# Mutational analysis of a minibinder against ribosomal processing cysteine protease Prp

Target, Prp from Eubacteriales: MINVSIYKNAENLITGFTLDGHANYSEAGSDIVCAAVSALVINTINSIENFTSDRFELKQDEKKGFLEFHVISGISNNTNLLLSSMALGLYGVVEEYKGKYIKITEIQSQ

Starting binder: SEELEEIAKIQFKAMIKAAEKYKATVEEIDNLGEAYISNLELMRKNGLSDEEYEGLLEELKKIVAKLRKKAEKS

Folding the sequences together gives this model.
């Protein structure tokens, strides 16, 4: 099970997210879903770095299956687009697999 | 694998929806397209076949072209 937390500000913009759950590889089909989720998330972060000047903090622990990302500057239109596309894609995976491999929680932040 | 290919298509639908919702510019669409090309390349390292990759890449390029055309008319 991959647990995704998506943080949103008062304007309903995504400001950050966490992924937790790499340790749940025991389910059949889990490895494929985990690979697809990781690819989308990693390339979203890389694209924010490559195509925007927005600043962010990134923490990751591959052995624990943990990743945390937070924008610490203003959020450019490019970053909003990239994060929103990522979130919609993750919701699409939740729907396709009926929540078996991935769960998303939205968290309101200041 | 067929599972990765299906997931990639789900992600393409999400890309289209986001670009339309936020009325992405041509430059923003190109940046988003590059992000998804990189996503396909990583999927290839994790079990997406070369044939599946080639087909998805062609589909992605058509999607980007259609999105760019719509943005140019906005």
């Amino acid at each position: 099970m991959i647990n995704v937390s998506i943080y949103k500000n008062a304007e309903n913009l995504i400001t950050g997210f966490t992924l937790d759950g790499h340790a749940n590889y025991s389910e059949a089909g889990s490895d494929i879903v985990c690979a697809a989720v990781s690819a989308l998330v990693i390339n979203t972060i890389n694209s924010i770095e490559n195509f925007t000047s927005d600043r962010f903090e990134l923490k990751q622990d591959e052995k624990k299956g943990f990743l945390e990302f937070h924008v610490i500057s203003g959020i450019s239109n490019n970053t909003n687009l990239l994060l929103s596309s990522m979130a919609l894609g993750l919701y699409g995976v939740v729907e396709e697999y009926k929540g078996k491999y991935i769960k998303i929680t939205e968290i309101q932040s200041q | 694998s067929e599972e990765l290919e299906e997931i990639a298509k789900i992600q393409f639908k999400a890309m289209i929806k986001a670009a339309e919702k936020y009325k992405a510019t041509v430059e923003e669409i190109d940046n988003l397209g590059e992000a998804y090309i990189s996503n396909l390349e990583l999927m290839r390292k994790n079990g997406l076949s070369d044939e599946e990759y080639e087909g998805l890449l062609e589909e992605l390029k058509k999607i980007v072209a259609k999105l760019r055309k719509k943005a140019e008319k906005s």

All complexes were modeled, and every binding outcome is a prediction rather than a measurement.

## Round 1. I10L/Y36L

In the starting binder, the initial baseline, I10 (helix 1) packed against target G92 and E96, while Y36 (helix 2) contacted target L40 and hydrogen-bonded to S85. I10L/Y36L was predicted to strongly disfavor binding and was dropped. No reliable complex emerged. Leucine lacks tyrosine's hydroxyl and branches differently from isoleucine, so either mutation could have been responsible.

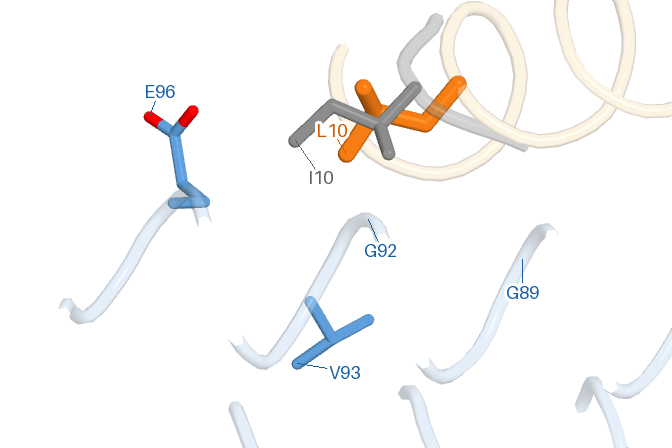
Binder I10L near target G89, G92, V93 and E96, with the old side chain gray, the new one orange and target residues blue. Throughout, dashed lines are the polar contacts of just the one model drawn; only those that persist from model to model count as bonds in the text.

## Round 2. S1V

The binder's N-terminal S1 only grazed target I32. Incorporating S1V sharply reduced predicted affinity, and serine was kept. The variant could not be placed with confidence, a result that so marginal a contact did not explain.

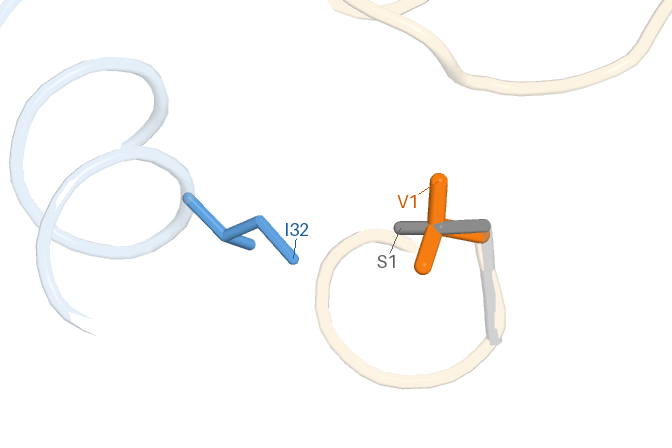
Binder S1V near target I32.

## Round 3. Y22H/E28D

Binder Y22 (helix 1) packed against and hydrogen-bonded to target S84; E28 (helix 2) brushed target N77, N78 and L81. The Y22H/E28D variant was predicted to bind far less tightly than the baseline and was discarded. Its binding mode was uncertain. Both replacements were shorter and may have fallen out of reach of this patch.

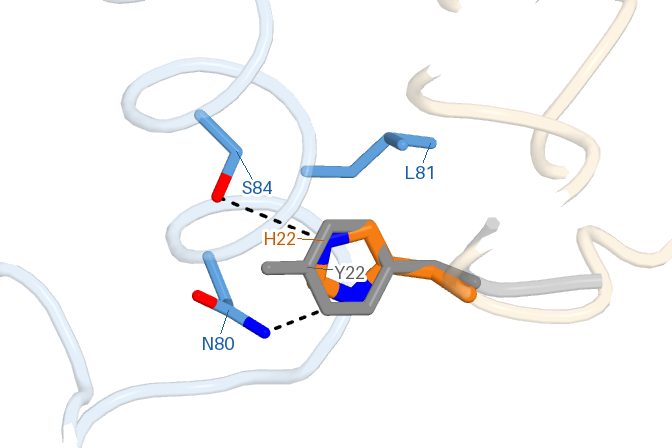
Binder Y22H near target N80, L81 and S84.

## Round 4. A19L

Binder A19 (helix 1) lay in faint contact with target L81. In the prediction, A19L made binding much weaker, so the baseline stood. No dependable pose was found; there may have been too little room for leucine.

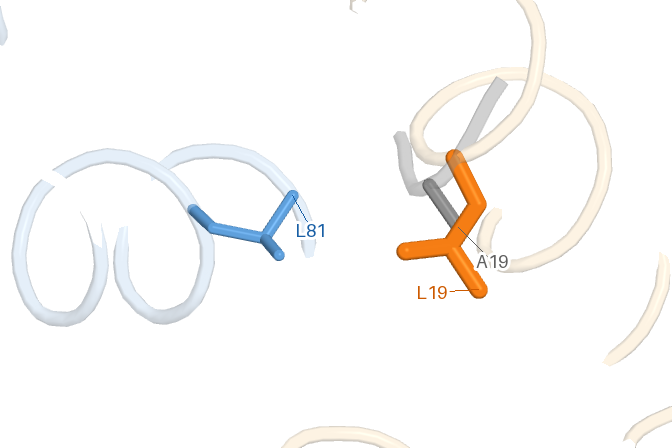
Binder A19L near target L81.

## Round 5. E6N/I10H

In binder helix 1, E6 sat near the like-charged target E96, and I10 rested on target G92 and E96. With E6N/I10H, predicted binding went down, and neither mutation was kept. N6 scarcely reached E96, H10 made no stable target contact, and binder Y22 lost its hydrogen bond to target S84. Lost nonpolar packing at position 10 may have outweighed any relief of charge repulsion.

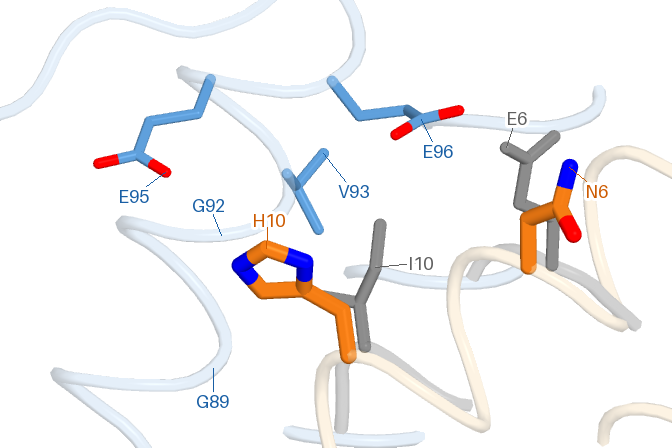
Binder E6N/I10H near target G89, G92, V93, E95 and E96.

## Round 6. Q11M

Binder Q11 (helix 1) lay against target L40. Q11M was predicted to strongly favor binding and became the new baseline. Methionine contacted both A36 and L40 of the target, probably suiting this hydrophobic surface better than a polar amide. Elsewhere, binder Y22 exchanged its hydrogen bond to target S84 for packing on N80, and binder M43 lost its packing on target A36.

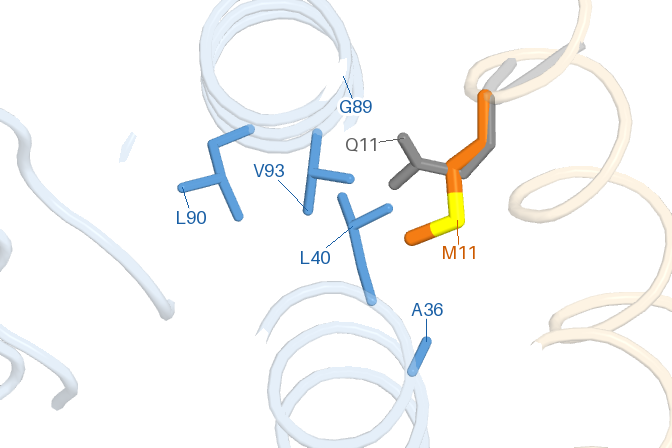
Binder Q11M near target A36, L40, G89, L90 and V93.

## Round 7. A35G

Binder A35 (helix 2) lightly touched target N43, S47 and L82. Incorporating A35G greatly reduced predicted affinity, and alanine was retained. The model gave no trustworthy complex. Removing the methyl group may have left a gap or loosened the helix.

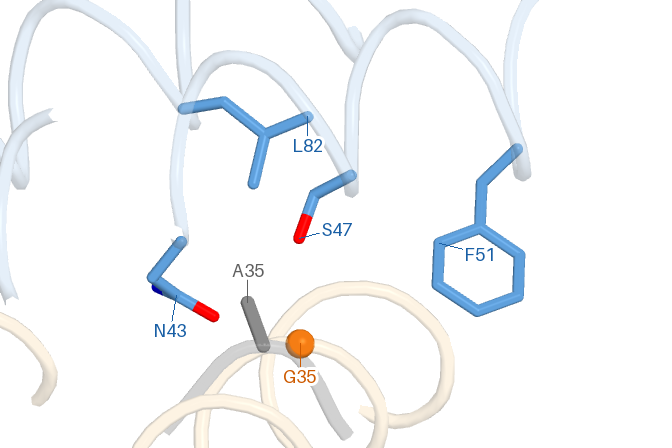
Binder A35G near target N43, S47, F51 and L82.

## Round 8. N39Q

Binder N39 (helix 2) packed against target A39 and hydrogen-bonded to the backbone of L40. The N39Q variant was predicted to bind less tightly and was set aside. Glutamine preserved both interactions and added packing on L40, but binder Y36 lost its own packing there. The longer side chain may have displaced a useful neighbor.

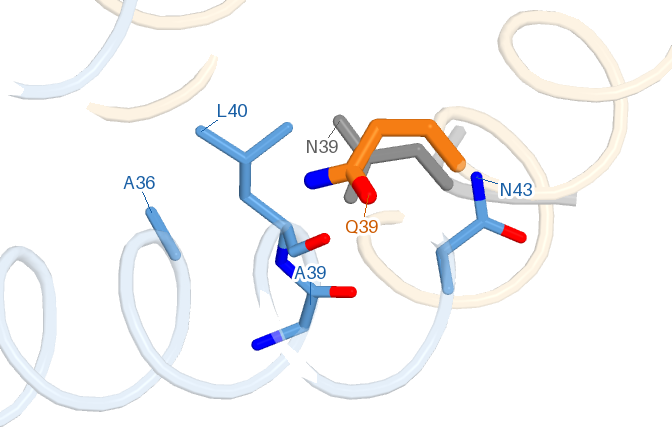
Binder N39Q near target A36, A39, L40 and N43.

## Round 9. Y22T/S38D

Binder Y22 rested on target N80 and S84, while S38 (helix 2) skimmed target N43. Y22T/S38D made predicted binding weaker and was not adopted. T22 packed on target L81 instead, D38 formed a backbone hydrogen bond with N43, and binder I7 lost its packing on target V33. Threonine's short reach or the added negative charge could have accounted for the decline.

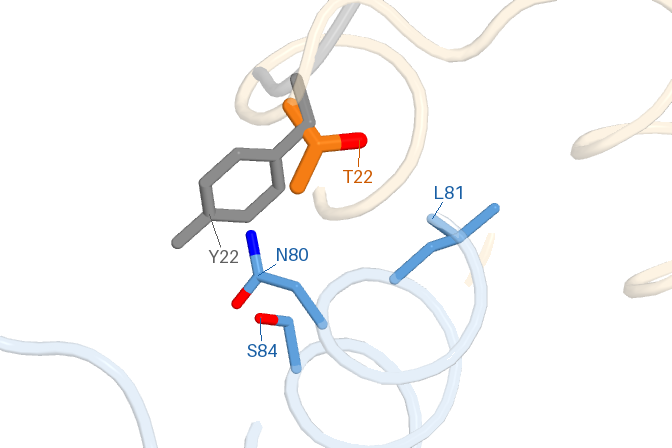
Binder Y22T near target N80, L81 and S84.

## Round 10. I10V/L42F

Binder I10 contacted target G92 and E96, and L42 (helix 2) contacted target A39. With I10V/L42F, predicted binding fell steeply, leaving the baseline unchanged. V10 retained only G92, while F42 stayed on A39. Binder Y36 and N46 lost their packing on target L40 and A35, respectively. Valine may have been too small, or phenylalanine too bulky.

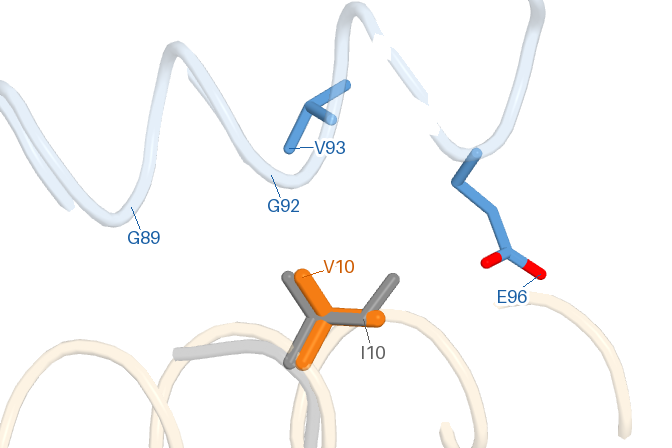
Binder I10V near target G89, G92, V93 and E96.

## Round 11. A14G/S38N

Binder A14 (helix 1) packed against target L88, and S38 made slight contact with target N43. A14G/S38N was predicted to favor binding and joined Q11M in the baseline. G14 only brushed target S85, L88 and G89, and N38 remained marginal to N43. However, binder I10 gained packing on target V93 and binder Y36 on target S85, while binder N39 lost target A39. Glycine may have let the helices settle closer, although neither mutation was tested alone.

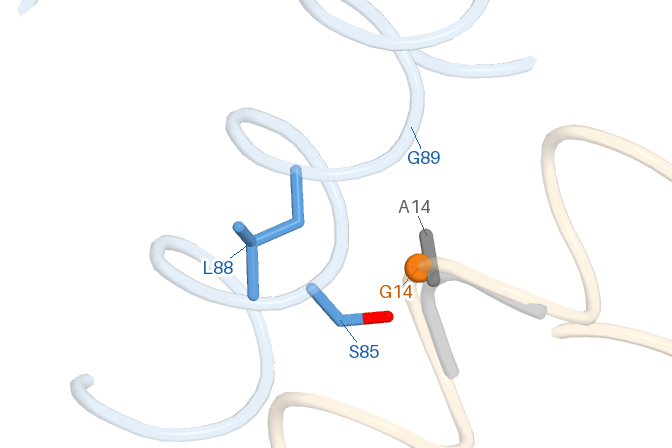
Binder A14G near target S85, L88 and G89.

## Round 12. L42M

Binder L42 now lay against target A39 and N43. Incorporating L42M left predicted affinity essentially unaltered, so leucine stayed. Methionine kept A39 and traded N43 for target I42, suggesting that either aliphatic side chain could cover this patch.

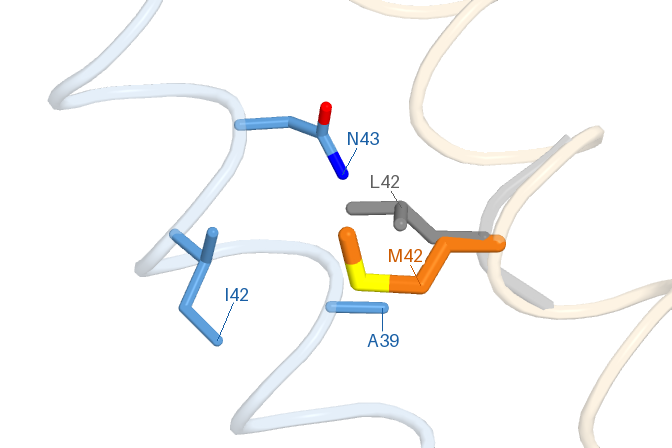
Binder L42M near target A39, I42 and N43.

## Round 13. G14P/Y22H

Binder G14 grazed target S85, L88 and G89, while Y22 packed against target N80, L81 and S84. The G14P/Y22H variant was predicted to bind far less tightly and was dropped. No credible pose resulted. Proline, which lacks a backbone amide hydrogen, may have disrupted helix 1, though histidine could also have contributed.

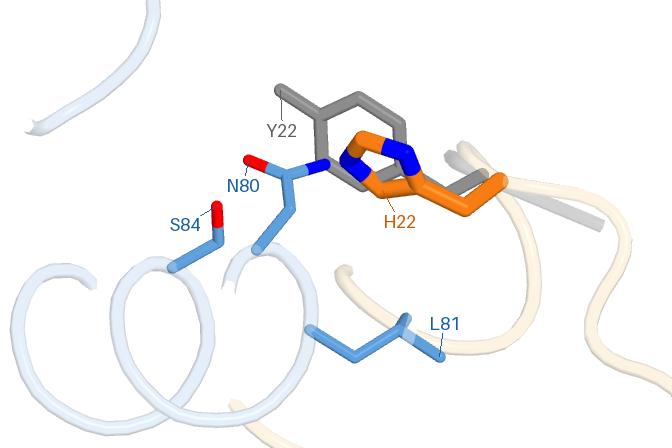
Binder Y22H near target N80, L81 and S84, with the variant superimposed on the baseline pose.

## Round 14. A18I/E28M

Binder A18 (helix 1) sat against target S84 and S85, and E28 against target L81. In the prediction, A18I/E28M made binding much weaker, and neither mutation was retained. The complex could not be modeled reliably. Branched isoleucine may have crowded the two serines, but its effect was inseparable from that of E28M.

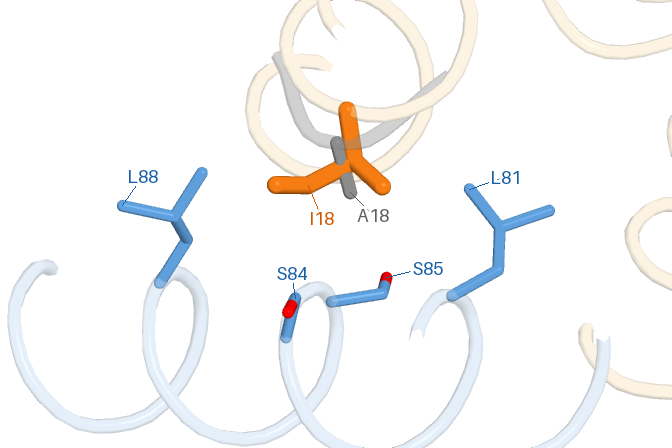
Binder A18I near target L81, S84, S85 and L88.

## Round 15. Y22Q

Binder Y22 covered target N80, L81 and S84. With Y22Q, predicted binding stayed about level, and tyrosine was kept. Glutamine still packed on L81 and formed hydrogen bonds to target N80 and the backbones of N77 and L81. These polar interactions apparently compensated for the missing ring.

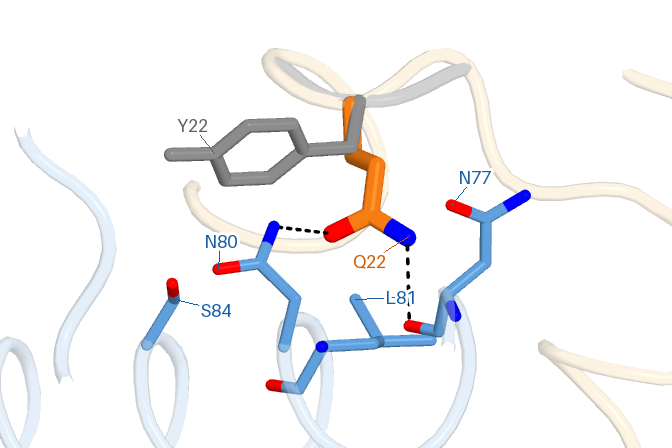
Binder Y22Q near target N77, N80, L81 and S84.

## Round 16. E6R/N46W

Binder E6 remained close to the acidic target E96, and N46 (helix 2) packed against target A35. E6R/N46W had a roughly neutral predicted influence on binding and was not carried forward. R6 only grazed target E96 and Y97, W46 spanned target A35 and A39, and binder E3 gained packing and a hydrogen bond with Y97. The added contacts may have been too peripheral to matter.

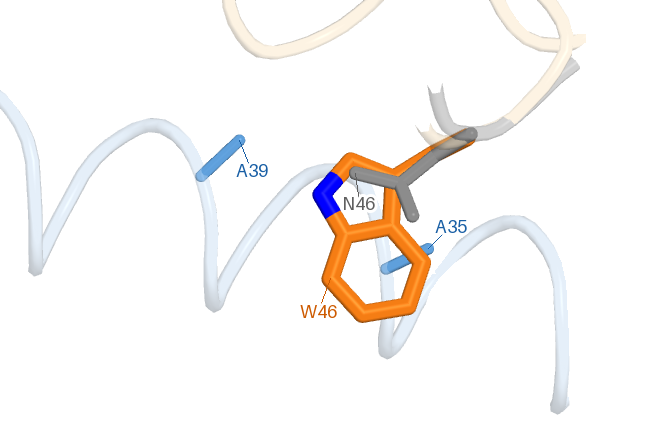
Binder N46W near target A35 and A39.

## Final design and target preferences

The best design, Q11M/A14G/S38N, gave a confidently modeled interface and was predicted to bind far more tightly than the starting binder.

Final binder: SEELEEIAKIMFKGMIKAAEKYKATVEEIDNLGEAYINNLELMRKNGLSDEEYEGLLEELKKIVAKLRKKAEKS

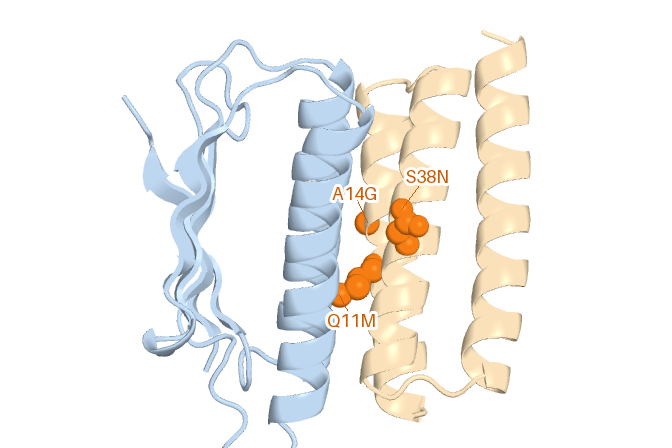
The final complex, with the target pale blue, the binder pale orange and side chains differing from the start as orange spheres.

The predictions favored nonpolar side chains along binder helix 1: I7 against target V33, A36 and Y97, I10 against target G92, V93 and E96, and especially M11 against target A36 and L40. In helix 2, the preferred design anchored Y36 on target L40 and S85, L32 on target L81 and L82, and N31 on target F51 and N78. Binder position 39 favored asparagine over glutamine for its hydrogen bond to the target L40 backbone.

Small residues appeared to suit binder positions 14, 18 and 19, although glycine was disfavored at 35. Position 22 accepted tyrosine or glutamine, and position 42 leucine or methionine. The predictions argued against S1V and A19L and, on evidence from paired mutations only, against replacing I10 or Y36, proline at 14, isoleucine at 18, and histidine or threonine at 22.